# A nanobody against the guanylate kinase-like domain of MPP2

The target is the guanylate kinase-like domain of human MAGUK p55 subfamily member 2 (MPP2). The site is formed mainly by helices and their neighboring loops.

Target sequence: RKTLVLIGAQGVGRRSLKNKLIMWDPDRYGTTVPYTSRRPKDSEREGQGYSFVSRGEMEADVRAGRYLEHGEYEGNLYGTRIDSIRGVVAAGKVCVLDVNPQAVKVLRTAEFVPYVVFIEAPDFETLRAMNRAALESGISTKQLTEADLRRTVEESSRIQRGYGHYFDLCLVNSNLERTFRELQTAME

Starting nanobody: QWQLVESGGGLVQAGGSLRLSCTASGFISSIDIMGWYRQTAGNEREWVAAIDDDGDTRYADSVKGRFTISRDNAKNTVYLQMNSLKPEDTAVYYCAALTVYMFGRDGSKTYWGQGTPVTVSS

The two are predicted to dock like this:
């Protein structure tokens, strides 16, 4: 395996699991720095979360097929360059990616040899209980609405229906530490 | 806002030992993983060791058997005991900590210390 692809609804823990893997086993796992056409904030420097490029340069590179995925948010472009993935793989590491499900189609080649893991949202009651526990412990200061939680569950179901035939493993994330250990075991 | 402060670096002869400390100050009670990294001039930062909140440990091959990472939760401190030091262990050593948050909007933050220099003379 040359890439580990984490698929799931927004907020199910893909980014958290990715960062835990890289921090726990950095000789084995790496990741890409995403690109954006957004202007850096005053507190940001090149490579601190993003690589910054002009919109025109990014659009040209998108047309040239240099991005695994790209999108637009609040007037700015964001994306993951394919060459960044190649760099991680060339360093002998598994490249961990938390990308949109459509990117799996591009990654399914001998070059990237993806292992596709779906992080499934738990049911609504479980997700609500997890959110409440995080607030009570002080880990989170922001309470999500029931509508937010239902959207996560619905999005999770939608992804599973549309892309389930690509998944090598499905993990229901009802406990982040348990899910992390299950993911580690699967990668052994 | 909390900080990581390293200490214990210095000059030591090859074959000697040093103990590095990293103290986290602040109000974040949930640190998922702590680790040590090192950096020599002109090179990228190299991972050395990691310890999780259950006390499980991992080491880079270059230090395995010579270095031991440990933690003292009462002091909010992580240690790196470095034995059988070699000149190639000479570097600035950085403590790092990862916190994660997932519910509704997942995220993480990595905190770094300022670094403590270690010189191993031959």
């Amino acid at each position: 395996r040359k890439t580990l692809v984490l698929i799931g609804a927004q907020g199910v823990g893909r980014r958290s699991l990715k960062n835990k893997l890289i921090m726990w086993d950095p000789d084995r796992y790496g990741t890409t720095v995403p690109y954006t056409s957004r202007r850096p904030k005053d507190s940001e420097r090149e490579g601190q979360g993003y690589s910054f490029v002009s919109r025109g340069e990014m659009e040209a590179d998108v047309r040239a097929g240099r991005y695994l995925e790209h999108g637009e948010y609040e007037g700015n472009l964001y994306g993951t360059r394919i060459d960044s993935i190649r760099g991680v793989v060339a360093a002998g590491k598994v490249c961990v990616l938390d990308v949109n499900p459509q990117a799996v189609k591009v990654l399914r080649t001998a070059e990237f040899v993806p292992y596709v893991v779906f992080i499934e949202a738990p049911d609504f009651e479980t997700l609500r209980a997890m959110n409440r526990a995080a607030l009570e412990s002080g880990i989170s200061t922001k309470q999500l609405t029931e509508a937010d939680l239902r959207r996560t569950v619905e999005e999770s179901s939608r992804i599973q229906r549309g892309y389930g035939h690509y998944f090598d493993l499905c993990l229901v994330n009802s406990n982040l530490e348990r899910t992390f250990r299950e993911l580690q075991t699967a990668m052994e | 806002q909390w900080q990581l402060v390293e200490s214990g670096g210095g000059l030591v002869q090859a074959g000697g030992s040093l103990r590095l400390s990293c103290t986290a100050s602040g109000f974040i009670s949930s640190i998922d993983i702590m680790g040590w990294y090192r950096q020599t001039a002109g090179n990228e930062r190299e991972w050395v060791a990691a310890i999780d909140d259950d006390g499980d440990t991992r080491y880079a091959d270059s230090v395995k058997g010579r270095f031991t990472i440990s933690r003292d939760n009462a002091k909010n401190t992580v240690y790196l005991q470095m034995n059988s030091l070699k000149p190639e262990d000479t570097a600035v050593y950085y403590c790092a900590a990862l916190t994660v948050y997932m519910f509704g909007r997942d995220g993480s933050k990595t905190y770094w210390g300022q670094g403590t220099p270690v010189t191993v003379s031959s």

All structures and changes in binding here are computed rather than measured. Residues are numbered sequentially along each chain, not by an antibody scheme. Each candidate is built from the best design so far, the incumbent, and compared with it.

## CDR2 and CDR3

How does a candidate with I51Y, G107W and S108Y fare against the starting design?

It is predicted to fare worse. In the starting CDR3, the Gly107 backbone hydrogen-bonds to target Ser16, and Ser108 to target Asn19, while Ile51 in CDR2 only grazes target Trp24. Large rings may crowd the polar contacts, but the candidate has no reliable modelled pose, and no single swap can be blamed.

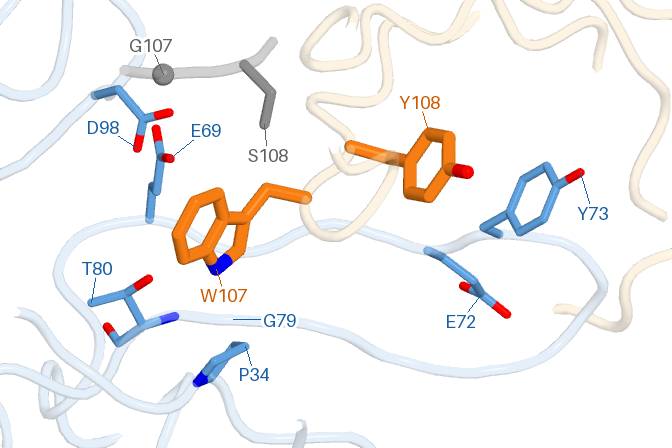
G107W and S108Y are shown near target Glu69, Glu72 and Tyr73, with the incumbent overlaid on the candidate's pose, old side chains gray, new ones orange and target residues blue. These views use one predicted model apiece and draw its polar contacts as dashes; the text goes by what most predictions agree on, which may be fewer bonds.

Should R58K be considered a gain-of-binding swap?

No, it is predicted to lose binding. Arg58 in CDR2 lies against target Trp24 and Asp25, hydrogen-bonding to the backbone of the first and forming a salt bridge with the second. Lysine keeps the charge but offers fewer hydrogen bonds, which may matter in this version of the loop. Its own contacts are uncertain.

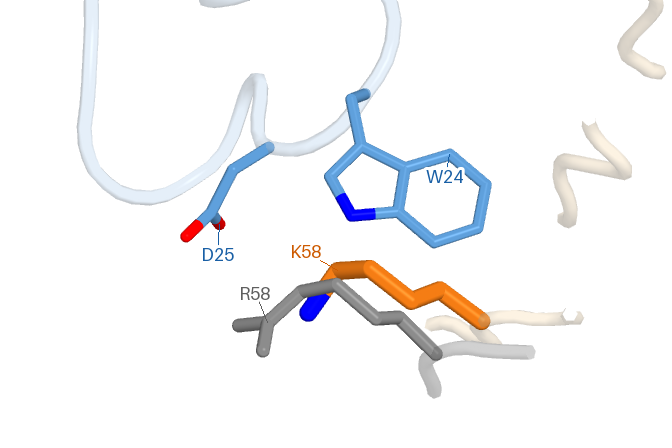
R58K is shown with target Trp24 and Asp25.

What's the likely effect of R58W?

A loss in binding is predicted. Tryptophan cannot replace the arginine's salt bridge to target Asp25, a plausible cost, although the candidate's placement is too uncertain to confirm it.

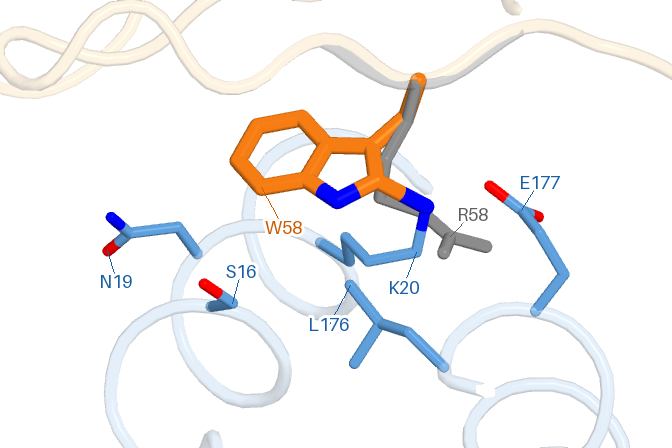
R58W is shown near target Ser16, Asn19 and Lys20, with the incumbent overlaid on the candidate's pose.

How does the combination of I51Y, M102F and S108L compare with the incumbent?

Its predicted binding is worse. Met102 in CDR3 nestles among target Val12, Gly13, Met130, Asn173 and Leu176, where a rigid ring may fit poorly. Leucine also removes the Ser108 hydroxyl that bonds to target Asn19, and tyrosine enlarges a marginal CDR2 contact. No dependable pose emerges, and the effects cannot be separated.

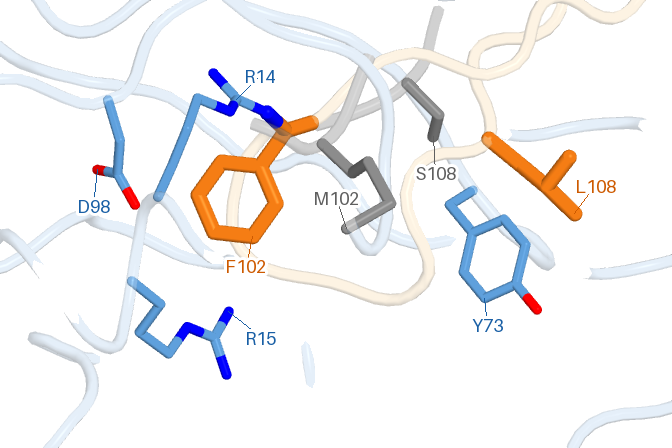
M102F and S108L are shown near target Arg14, Arg15, Tyr73 and Asp98, with the incumbent overlaid on the candidate's pose.

Do D52T, D54S and R58K together make a gain-of-binding candidate?

Yes, the predicted gain is large, and all three CDR2 swaps carry forward. Thr52 rests on target Trp24 as Asp52 did, while Ser54 gives up a salt bridge to target Arg181. Lys58 retains the contact with target Trp24 and the salt bridge to Asp25, but not the backbone hydrogen bond. Elsewhere, binder Ala96 and Ser108 gain contact with target Met23 and Ser16, respectively.

Since R58K alone fares worse, the benefit appears to need one or both of the other swaps. Removing negative charge from a loop near target Glu177 may help, but the contacts do not clearly explain so large a gain.

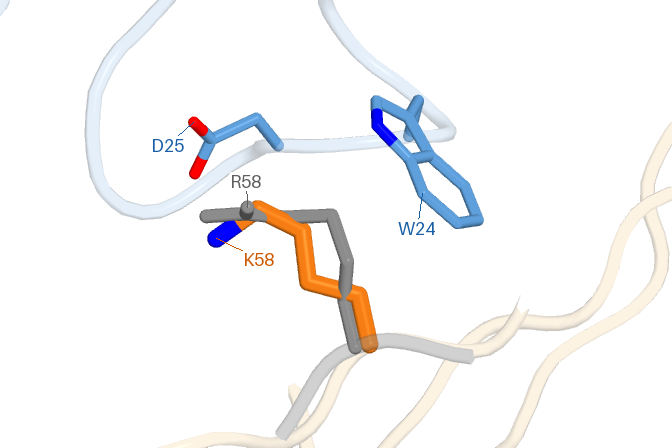
R58K is shown in this combination, beside target Trp24 and Asp25.

## Contacts across the three loops

What is S29F likely to do?

It is expected to weaken binding. Ser29 in CDR1 hydrogen-bonds to the backbone of target Ile139, whereas phenylalanine simply leans on target Gly138 and Ile139. That may be a poor trade, though contacts also shift elsewhere, including lost CDR3 packing against target Ser16 and Met23.

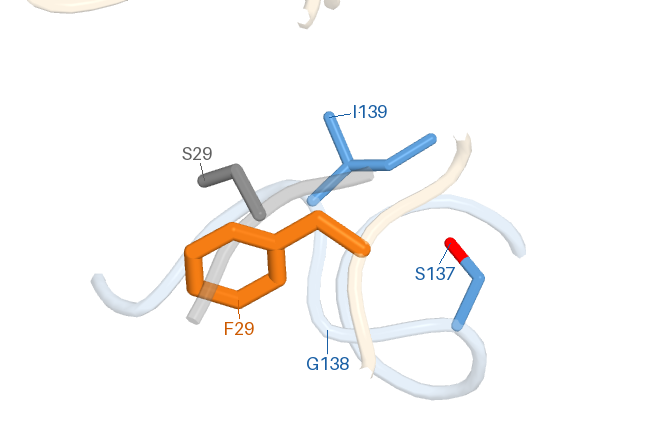
S29F is shown with target Ser137, Gly138 and Ile139.

How does S108D fare against the incumbent?

It fares far better in the prediction and becomes the incumbent. Ser108 in CDR3 touches target Ser16 and Asn19 but hydrogen-bonds only to Asn19; aspartate bonds to both. Its carboxylate probably anchors the loop more firmly to this helix, and nearby target Arg15 and Lys20 may favor the charge, although no salt bridge to Asp108 is modelled. In CDR1, Phe27 also gains contact with target Gly138, and Ser29 bonds to the backbone of target Ser137.

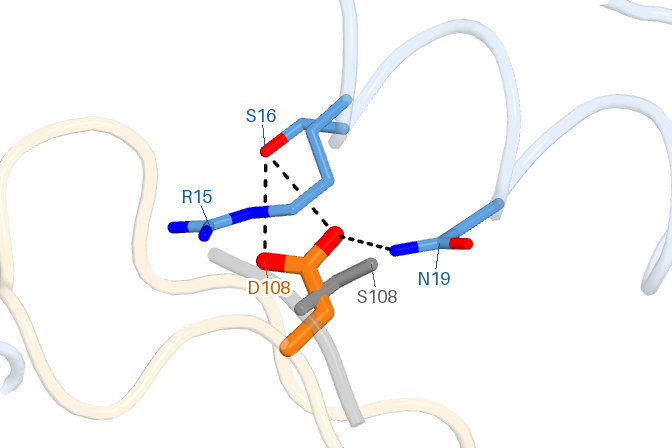
S108D is shown with target Arg15, Ser16 and Asn19.

Does F103I count as a gain-of-binding swap?

No, it brings a large predicted loss. Phe103 in CDR3 sits in a mostly hydrophobic patch of target Leu127, Met130, Asn131, Ala134 and Leu144. Isoleucine reaches all of these except Ala134, and some contacts outside CDR3 rearrange. Hydrophobicity alone seems insufficient, and the broad, flat ring probably fills the patch better.

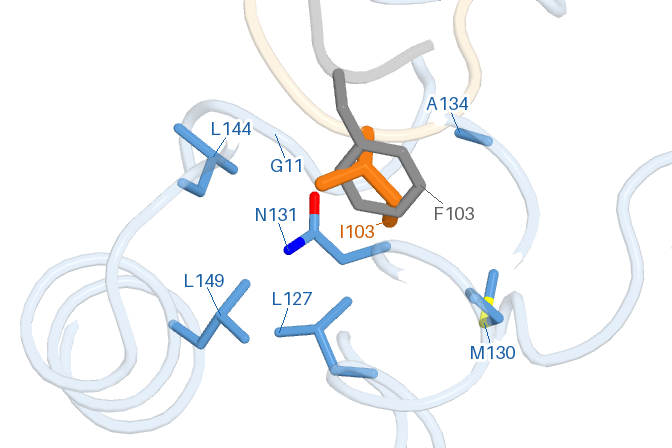
F103I is shown among target Leu127, Met130, Asn131, Ala134 and Leu144.

What's the likely effect of combining S30N, S54G and D108G?

A large loss in binding is predicted. In the incumbent, Ser30 touches target Ile139, Ser54 now hydrogen-bonds to target Arg181, and Asp108 holds target Ser16 and Asn19. The candidate docks differently: Asn30 meets target Gly49 and Tyr50, Gly54 brushes target Ser16 and Ile139, and the Gly108 backbone bonds to target Arg45. Losing polar anchors may undermine the original pose, but the swaps are not isolated here.

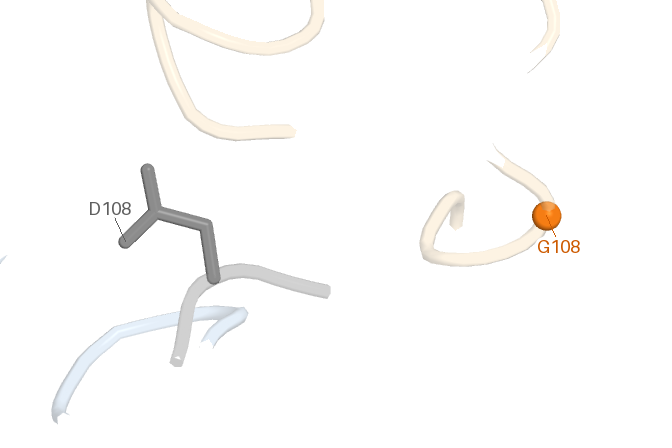
D108G is shown with the incumbent overlaid on the candidate's pose and no target residue near enough to draw.

How does the F103S candidate compare with the incumbent?

Its predicted binding is far worse. Small, polar serine cannot cover the patch around target Leu127, Met130 and Leu144 as phenylalanine does, and no trustworthy pose is found. Together with F103I, this suggests a need for a large aromatic side chain.

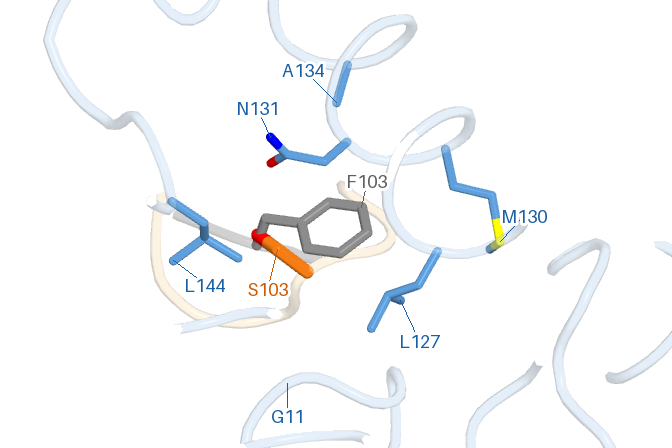
F103S is shown with target Leu127, Met130, Ala134 and Leu144.

Should F27N be considered a gain-of-binding swap?

Yes, though the predicted gain is slight, and it carries forward. Phe27 in CDR1 touches target Gly138, while asparagine makes no lasting contact with the target. The ring appears dispensable, but the contacts do not explain the improvement.

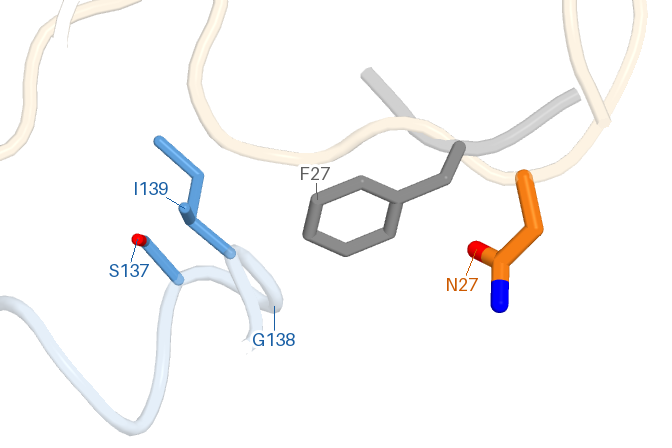
F27N is shown with target Ser137, Gly138 and Ile139.

What is D108G likely to do on its own?

It is expected to reduce binding. Glycine still hydrogen-bonds to target Ser16 and Asn19 through its backbone, but lacks aspartate's packing against them. Among other shifts, binder Ile33 loses contact with target Lys20 and Phe180. With serine also trailing aspartate, the carboxylate itself seems valuable.

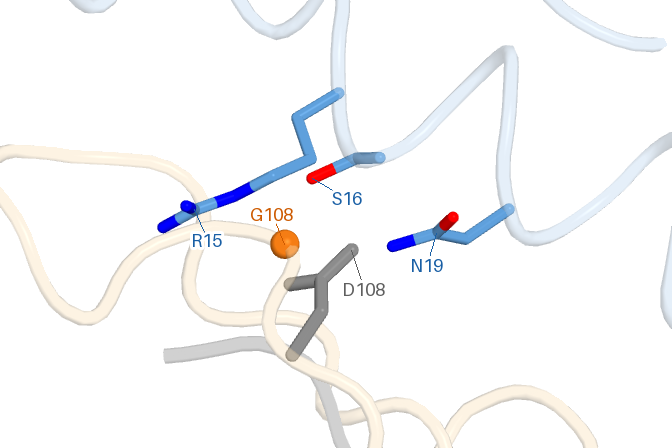
D108G is shown with target Arg15, Ser16 and Asn19.

## Around target Met23

How does A96I fare against the incumbent?

It probably fares worse, though the prediction leaves some doubt. Ala96, at the base of CDR3, scarcely reaches target Met23, while isoleucine settles against it. New hydrogen bonds appear elsewhere, but binder Asp56 loses contact with target Trp24. The added bulk may nudge the interface without improving its fit.

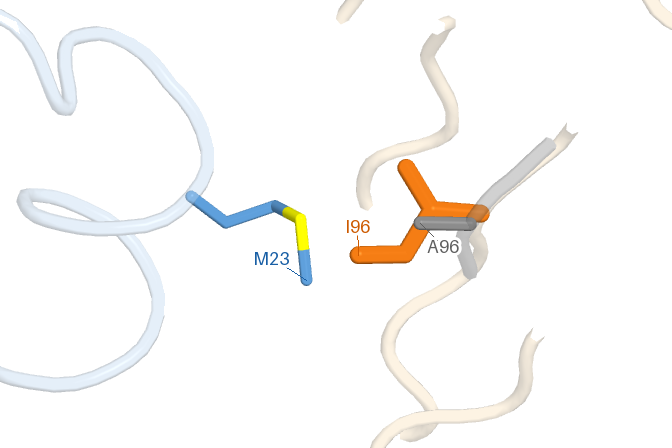
A96I is shown with target Met23.

Is I33L a gain-of-binding swap?

No, it is predicted to lose binding. Ile33 in CDR1 contacts target Lys20, Met23, Trp24 and Phe180, and leucine misses Phe180. CDR2 also shifts, gaining contacts with target Glu177 but bringing binder Asp56 near that like charge. The two side chains are the same size, so branching probably makes the difference.

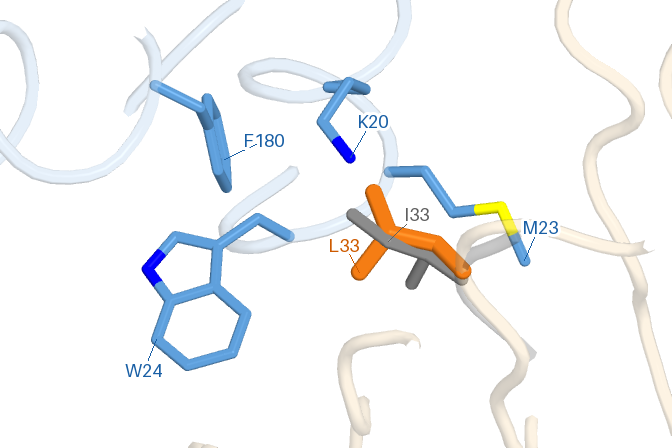
I33L is shown with target Lys20, Met23, Trp24 and Phe180.

## The whole interface

The best design carries F27N, D52T, D54S, R58K and S108D. It has a confidently modelled interface and is predicted to bind far better than the start.

Its sequence: QWQLVESGGGLVQAGGSLRLSCTASGNISSIDIMGWYRQTAGNEREWVAAITDSGDTKYADSVKGRFTISRDNAKNTVYLQMNSLKPEDTAVYYCAALTVYMFGRDGDKTYWGQGTPVTVSS

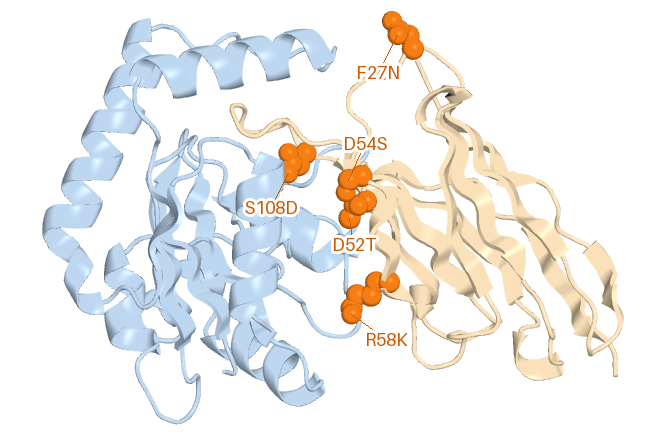
The final complex is shown with the target pale blue, the binder pale orange and side chains that differ from the start as orange spheres.

In CDR3, the predictions favor aromatic Phe103 against the patch around target Met130, and Asp108 bonding to target Ser16 and Asn19. Flexible Met102 sits beside target Val12 and Leu176, though it is never tested alone.

Around target Trp24, they favor β-branched Ile33 and a less acidic CDR2, with Thr52, Ser54 and Lys58 taken together and the positive charge facing target Asp25. At the target's Ser137 loop, they favor small, hydrogen-bonding Ser29 and need no ring at binder position 27.

They argue against shrinking Phe103, stripping Asp108 of its side chain, changing the branching of Ile33, placing rings at binder positions 29 or 58 and, less certainly, enlarging Ala96.